The site on the target, an ictacalcin-like protein from Percomorphaceae, posed a problem of mixed chemistry. Its helices and loops placed aromatic and sulfur-containing side chains, which tend to shed water, close to charged ones, which are costly to bury without a partner. The binder was a nanobody of 121 residues. None of the designs was made or assayed, and all structures and outcomes were computed.

Target sequence: MSDIQKAMALLITSYTKYASKEGDKDTLNKEELKELLQNEFGEMLCKANDKAGIDRIFNDLDKDKNNTVDFGEFVNLVCCLTQMCHEYFIGKR

Starting nanobody: QVQLVESGGGSVQAGGSLRLSCAASGVTDYIFGMGWFRQAPGKQREFVAAILILLGTTYYADSVKGRFTITRDNAKNTMYLQMDSLKPEDTAVYYCNAALLTSGLRLEDYWGQGTQVTVSS

Here is the predicted structure of the unmutated complex.
């Protein structure tokens, strides 16, 4: 399995792990997203006062304002962050 | 208000070492990355080193690889540049940079005032 295929499988597995904990098993509520971001993205989002930051990210992802984040919205976040990491590296050089 | 404060600059003989620090205060957004740039008299500002916080990866200009080490304090918004085997060519004003991730998932750059590093022959 290629590195890209492995990355795709990991994204699906990781999302499902957090979405399956409470309530609707197919989407993330705010607490599930917070747990995902804290555990998977660690230090980027794990400051003592990160609640406001998590709320902003959740609201940005929850386009239809149904208080949930589906898999497509999660993938868009990861894509955006990956692009920013790549551009940060190139832009600073 | 975001502020970056550099410290640790000074004068040293060639072959010596210095450690620069950059403390970020007033930060309400996530720090996406931090780095060091330098500007010698009559030259353009050039990249020295950076750390991408999300991935924990570090990047170095070829001219400093193997001599300089960028690190950060996991508990604080503080970054360090350990400079070993210093050369007269390393003489410059060193600037701290931070890129903050703002609402709308955009990066905004912030800069410190700079600290002078002088390496004598």
């Amino acid at each position: 399995m290629s590195d890209i295929q492995k990355a795709m499988a990991l994204l699906i597995t990781s999302y499902t792990k957090y979405a399956s904990k409470e309530g609707d098993k197919d989407t993330l509520n705010k607490e599930e997203l917070k747990e995902l971001l804290q555990n998977e993205f660690g230090e980027m989002l794990c400051k003592a006062n990160d609640k406001a930051g998590i709320d902003r990210i959740f609201n940005d992802l929850d386009k239809d304002k149904n208080n949930t984040v589906d898999f497509g919205e999660f993938v868009n976040l990861v894509c955006c962050l990956t692009q920013m990491c790549h551009e940060y590296f190139i832009g600073k050089r | 208000q975001v502020q970056l404060v550099e410290s640790g600059g000074g004068s040293v003989q060639a072959g010596g070492s210095l450690r620069l620090s950059c403390a970020a205060s007033g930060v309400t957004d996530y720090i996406f990355g931090m780095g060091w740039f330098r500007q010698a008299p009559g030259k353009q500002r050039e990249f020295v080193a950076a750390i991408l916080i999300l991935l924990g990866t570090t990047y170095y200009a070829d001219s400093v690889k193997g001599r300089f080490t960028i690190t950060r304090d996991n508990a604080k918004n503080t970054m360090y540049l350990q400079m070993d085997s210093l050369k007269p060519e390393d003489t410059a004003v060193y600037y701290c940079n931070a890129a903050l991730l703002t609402s709308g998932l955009r990066l905004e750059d912030y800069w410190g005032q700079g600290t002078q590093v002088t390496v004598s022959s």

Residues were numbered sequentially along each chain, not by an antibody scheme. Each mutant was built on and compared with the current lead, initially the starting design.

F32S replaced a CDR1 phenylalanine that lay against target M84, C85 and Y88. The mutant was less likely to bind, by the model, and had no reliable placement. Serine probably left too much of this nonpolar helical surface uncovered.

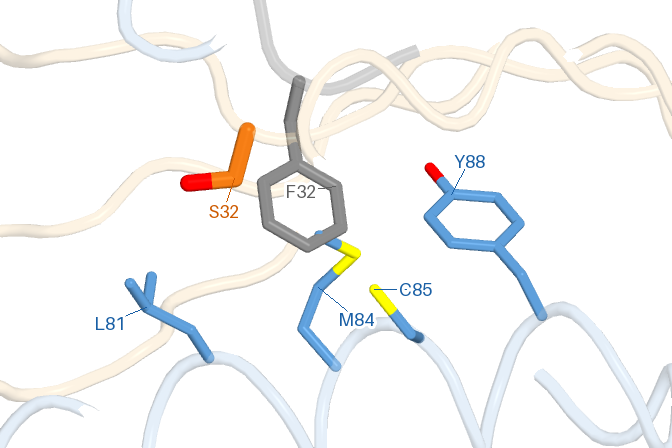
F32S beside target L81, M84, C85 and Y88, with the old side chain gray, the new one orange and target residues blue. Each close-up shows one of several predicted models, with close polar atoms joined by dashes; the description keeps to bonds found in a majority of the models.

S103Q lengthened a CDR3 side chain that only grazed target R56. It outperformed the starting design in silico and became the current lead. Glutamine also made only marginal contact with R56, so the contacts did not explain the gain.

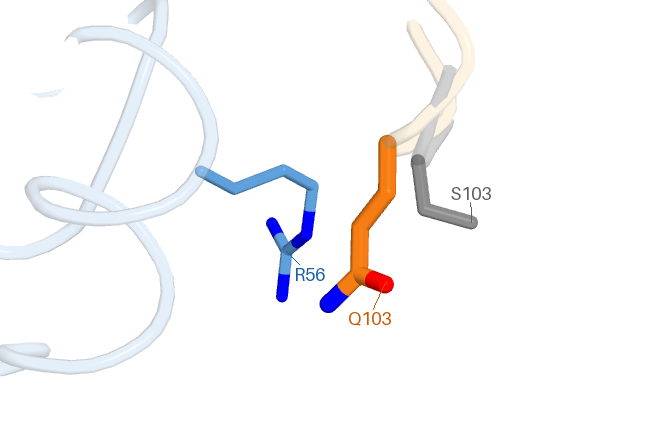
S103Q with target R56.

F32I exchanged the ring covering target M84, C85 and Y88 for a branched aliphatic group. This was expected to reduce affinity. The pose shifted, leaving isoleucine on target L81 and M84. Binder D29 gained a salt bridge to R56 and Y30 reached L45 and I57, but hydrogen bonds from the binder's M34 backbone to Y88 and from N97 to K92 disappeared, as did L101's contact with M44. Hydrophobicity alone apparently could not replace the ring.

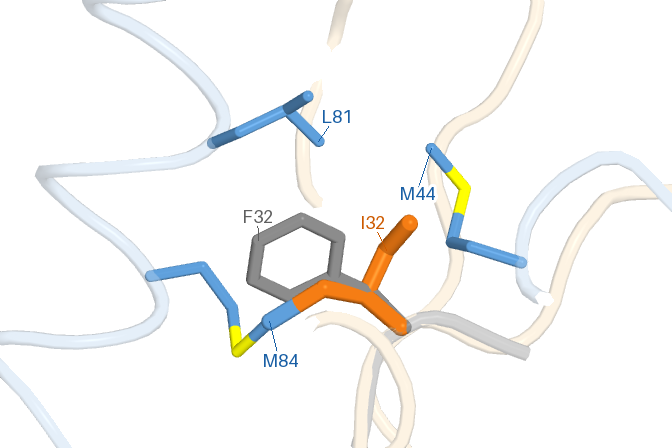
F32I with target M44, L81 and M84.

F32N put a small amide in place of the same ring on target M84, C85 and Y88. The mutant underperformed by a wide margin in silico, with no dependable pose. Together, the substitutions at this position suggested a need for a broad, flat, nonpolar side chain.

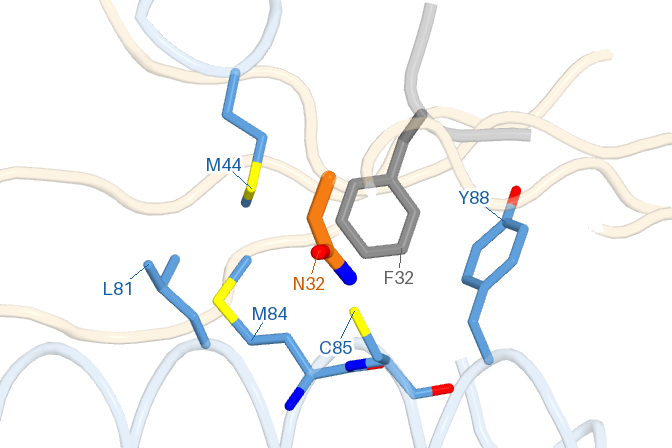
F32N with target M44, L81, M84, C85 and Y88.

Y30H altered a CDR1 tyrosine that rested on target loop residues E43 and M44 in the current lead. By the model, binding became less likely. No convincing pose emerged, perhaps because the smaller, more polar imidazole covered the loop less well.

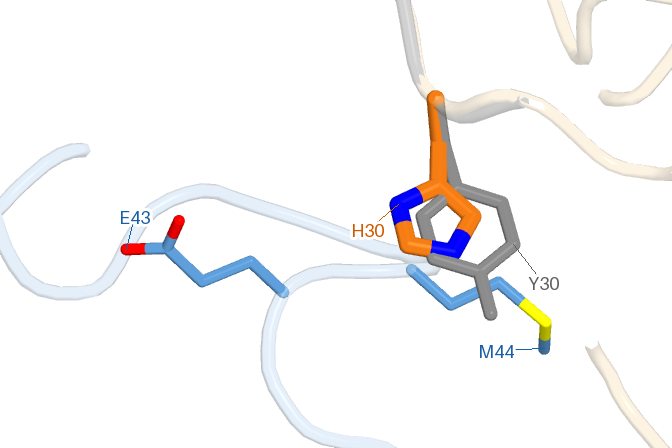
Y30H with target E43 and M44.

L107M changed a CDR3 leucine packed against target M84 and Y88. A large reduction in affinity was expected, and the binder could not be placed with confidence. Methionine is similarly nonpolar, so leucine's branched, less flexible shape may have mattered.

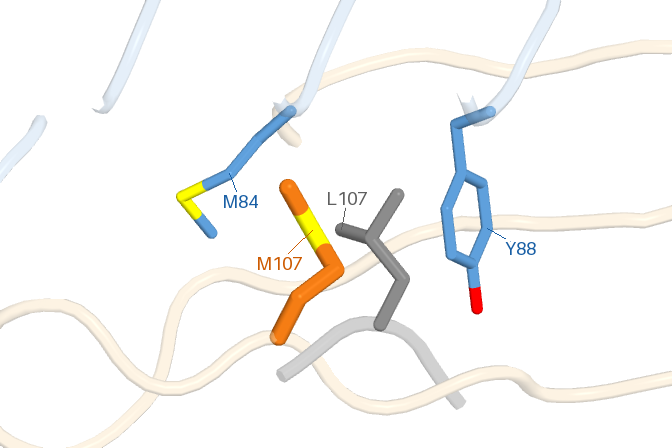
L107M with target M84 and Y88.

L105Q replaced a CDR3 leucine that brushed target L45, C80 and M84. This mutant was far less likely to bind, by the model, and lacked a credible pose. Although the original contacts were light, an amide may have been poorly suited to such nonpolar surroundings.

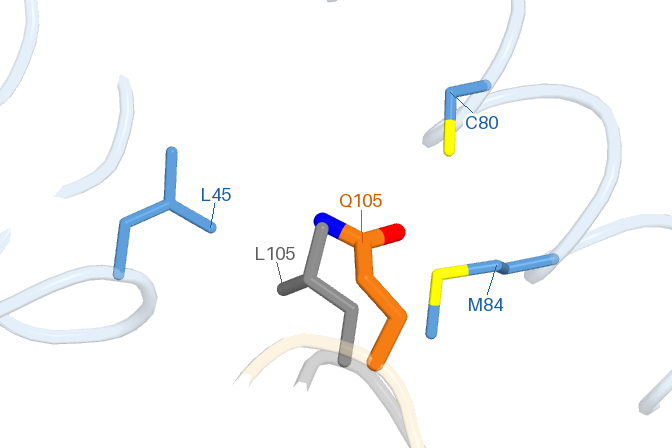
L105Q with target L45, C80 and M84.

L54F enlarged a CDR2 residue that sat on target F41 and M44. The mutation was expected to enhance affinity and joined S103Q in the current lead. Phenylalanine kept the same partners, while binder Q103 now packed against R56. The larger ring probably fitted the aromatic and methionine side chains more fully.

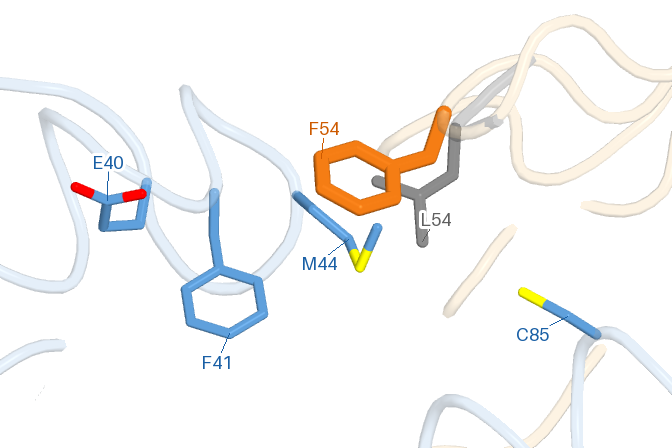
L54F with target E40, F41, M44 and C85.

G33A added a methyl group in CDR1, where glycine had scarcely touched target Y88. In silico, the mutant underperformed. Alanine packed against Y88 and binder Q103 formed a hydrogen bond to R56, but the bond between the binder's M34 backbone and Y88 was lost. The methyl may have kept the tyrosine from approaching that backbone properly.

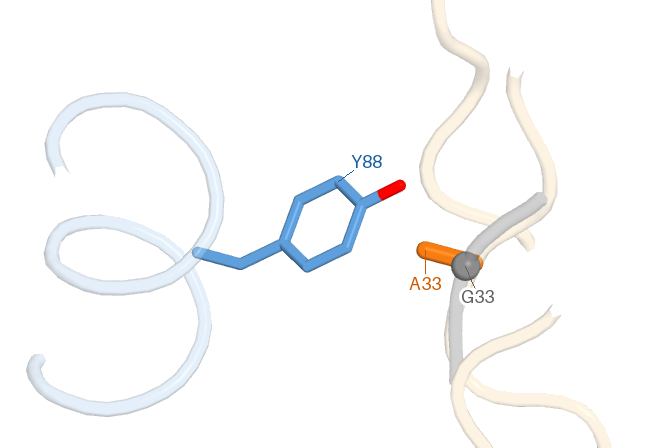
G33A with target Y88.

Y30V removed the aromatic ring lying on target E43 and M44. It was expected to reduce affinity sharply. The binder shifted, and valine met target L45 instead. As with histidine, the smaller side chain seemed unable to reproduce tyrosine's coverage of the loop.

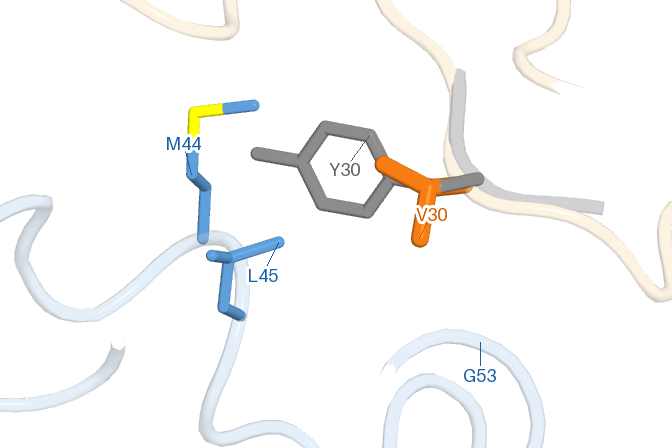
Y30V with target M44, L45 and G53.

L55Q substituted an amide for the CDR2 leucine against target C85. By the model, this mutant was much less likely to bind. No pose was trustworthy, plausibly because cysteine offered little to compensate a polar group for losing its water.

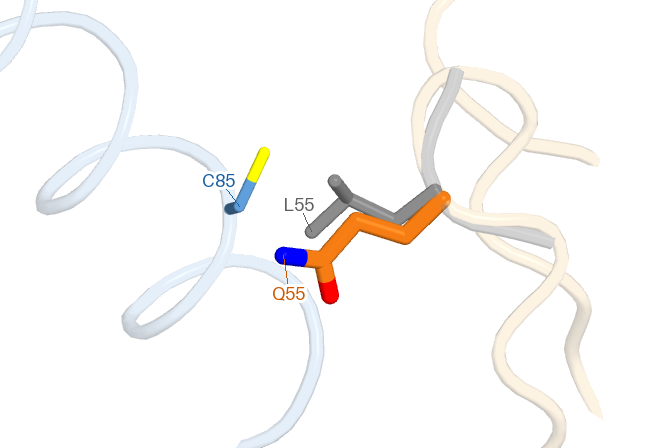
L55Q with target C85.

L101N changed the CDR3 leucine bridging target M44 and M84. It underperformed the current lead in silico. Asparagine hydrogen-bonded to the M44 backbone and binder L105 settled against L45, L81 and M84, while Q103 lost its packing on R56. The new bond apparently did not repay the loss of leucine's packing between the methionines.

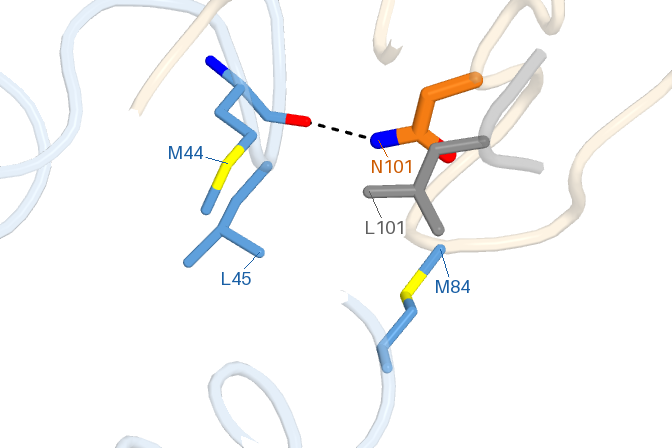
L101N with target M44, L45 and M84.

Y59E introduced a negative charge at a CDR2 position that contacted target F89. Expected affinity was essentially unchanged, and the mutation was not retained. Glutamate still touched F89 and formed a salt bridge with R93, and binder A50 also reached F89. These gains may merely have offset the lost ring and the cost of desolvating a carboxylate.

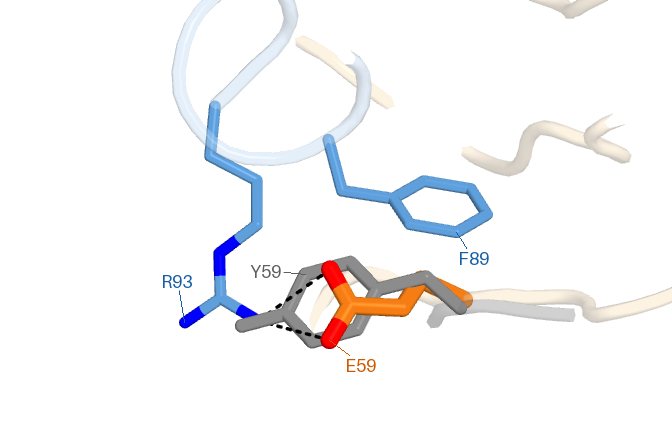
Y59E with target F89 and R93.

T58E altered a neighboring CDR2 residue with no persistent target contact. It performed about as well as the current lead in silico and was also left out. Glutamate found no steady partner either, consistent with a position outside the interface.

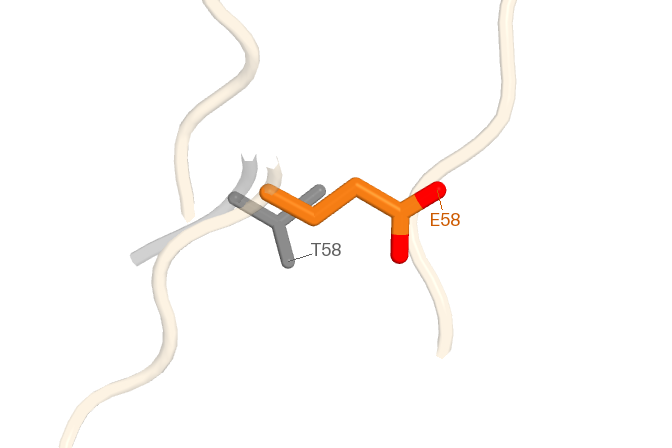
T58E, with no target residue near enough to be drawn.

Y59K placed a positive charge where tyrosine had leaned on target F89. The mutant was more likely to bind, by the model, and became the current lead. Lysine packed against F89 and K92 and hydrogen-bonded to the K92 backbone. Binder A50 gained contact with K92, whereas A99 left Y88 and D109 lost its salt bridge to K92. Lysine's long chain probably preserved nonpolar contact while carrying its amine to a backbone carbonyl, so reach may have mattered more than charge pairing.

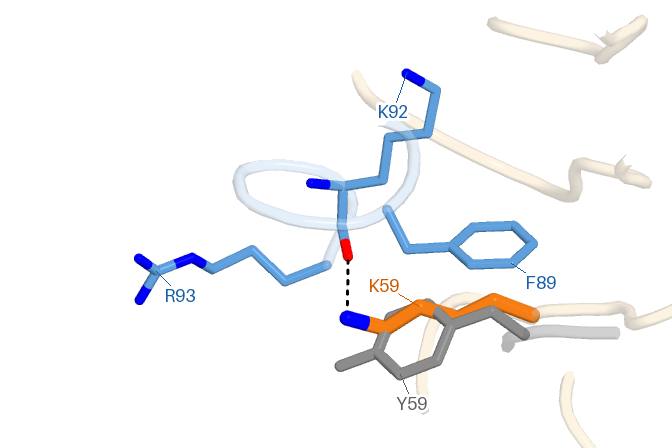
Y59K with target F89, K92 and R93.

L52D put a carboxylate in place of the CDR2 leucine nestled among target C85, Y88 and F89. Affinity was expected to fall. Aspartate kept Y88 and F89 but lost C85, while binder F32, T57 and A99 gained contacts with M44, F89 and Y88, respectively. Its roughly leucine-like outline may have preserved some fit, but its charge was probably unwelcome there.

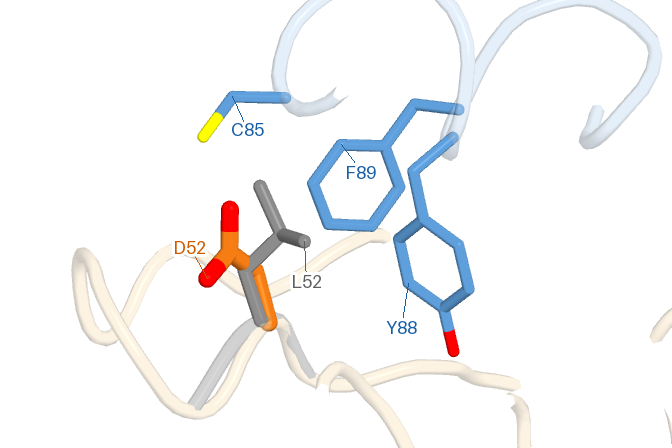
L52D with target C85, Y88 and F89.

L105T shortened the leucine that now skimmed target L45, L77, C80, L81 and M84. The mutant underperformed in silico. Threonine retained only a faint contact with M84, and packing was lost between binder A50 and Y88, Q103 and R56, and L107 and M84. Taken with the glutamine result, this suggested that a nonpolar leucine here helped seat CDR3.

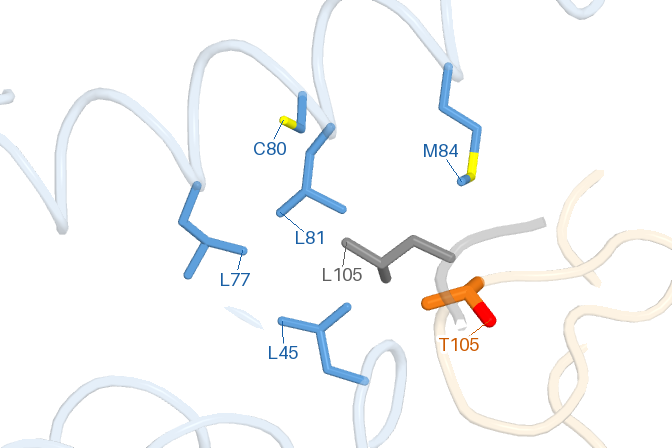
L105T with target L45, L77, C80, L81 and M84.

L52S substituted a small hydroxyl-bearing residue for the leucine on target C85, Y88 and F89. Binding was far less likely, by the model. The pose moved and serine kept only F89. Binder F54 reached L81 and C85 and A99 met Y88, but F32 lost Y88, and both F47 and A50 lost K92. Serine lacked even aspartate's bulk, which suggested that this position needed volume as well as nonpolar character.

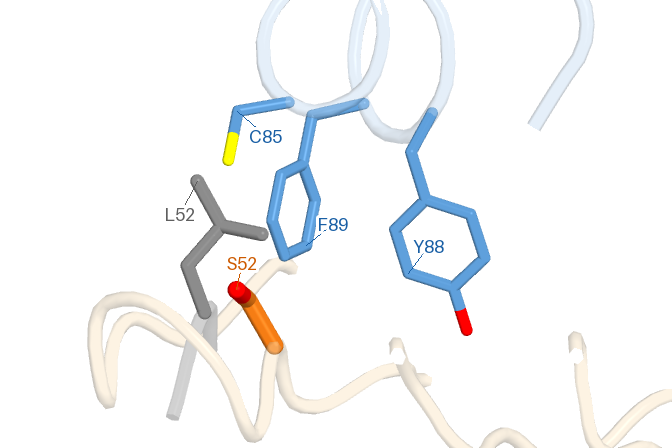
L52S with target C85, Y88 and F89.

The best design overall carried L54F+Y59K+S103Q. It far outperformed the starting nanobody in silico, although confidence in its predicted interface was only moderate.

Final nanobody: QVQLVESGGGSVQAGGSLRLSCAASGVTDYIFGMGWFRQAPGKQREFVAAILIFLGTTKYADSVKGRFTITRDNAKNTMYLQMDSLKPEDTAVYYCNAALLTQGLRLEDYWGQGTQVTVSS

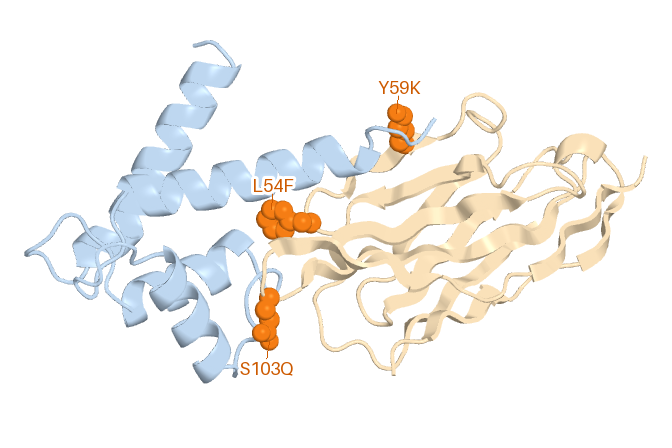
The final complex, with the target pale blue, the binder pale orange and the side chains of L54F+Y59K+S103Q as orange spheres.

The predictions favored a largely nonpolar binder surface over the target's M84, C85, Y88 and F89 and the neighboring F41 and M44. On the binder, this meant large aromatic residues at positions 30, 32 and 54, and leucines at 52, 55, 101, 107 and the lightly contacting 105. Glycine was preferred at 33, next to the M34 backbone bond to Y88. Polar side chains were favored near the target's basic residues, with lysine at 59 reaching the K92 backbone and glutamine at 103 beside R56. The predictions argued against shrinking the aromatic residues, putting polar or charged groups in place of the leucines, or assuming that any hydrophobic residue would substitute for another. An added hydrogen bond or salt bridge did not by itself ensure better predicted binding, particularly when existing packing was given up.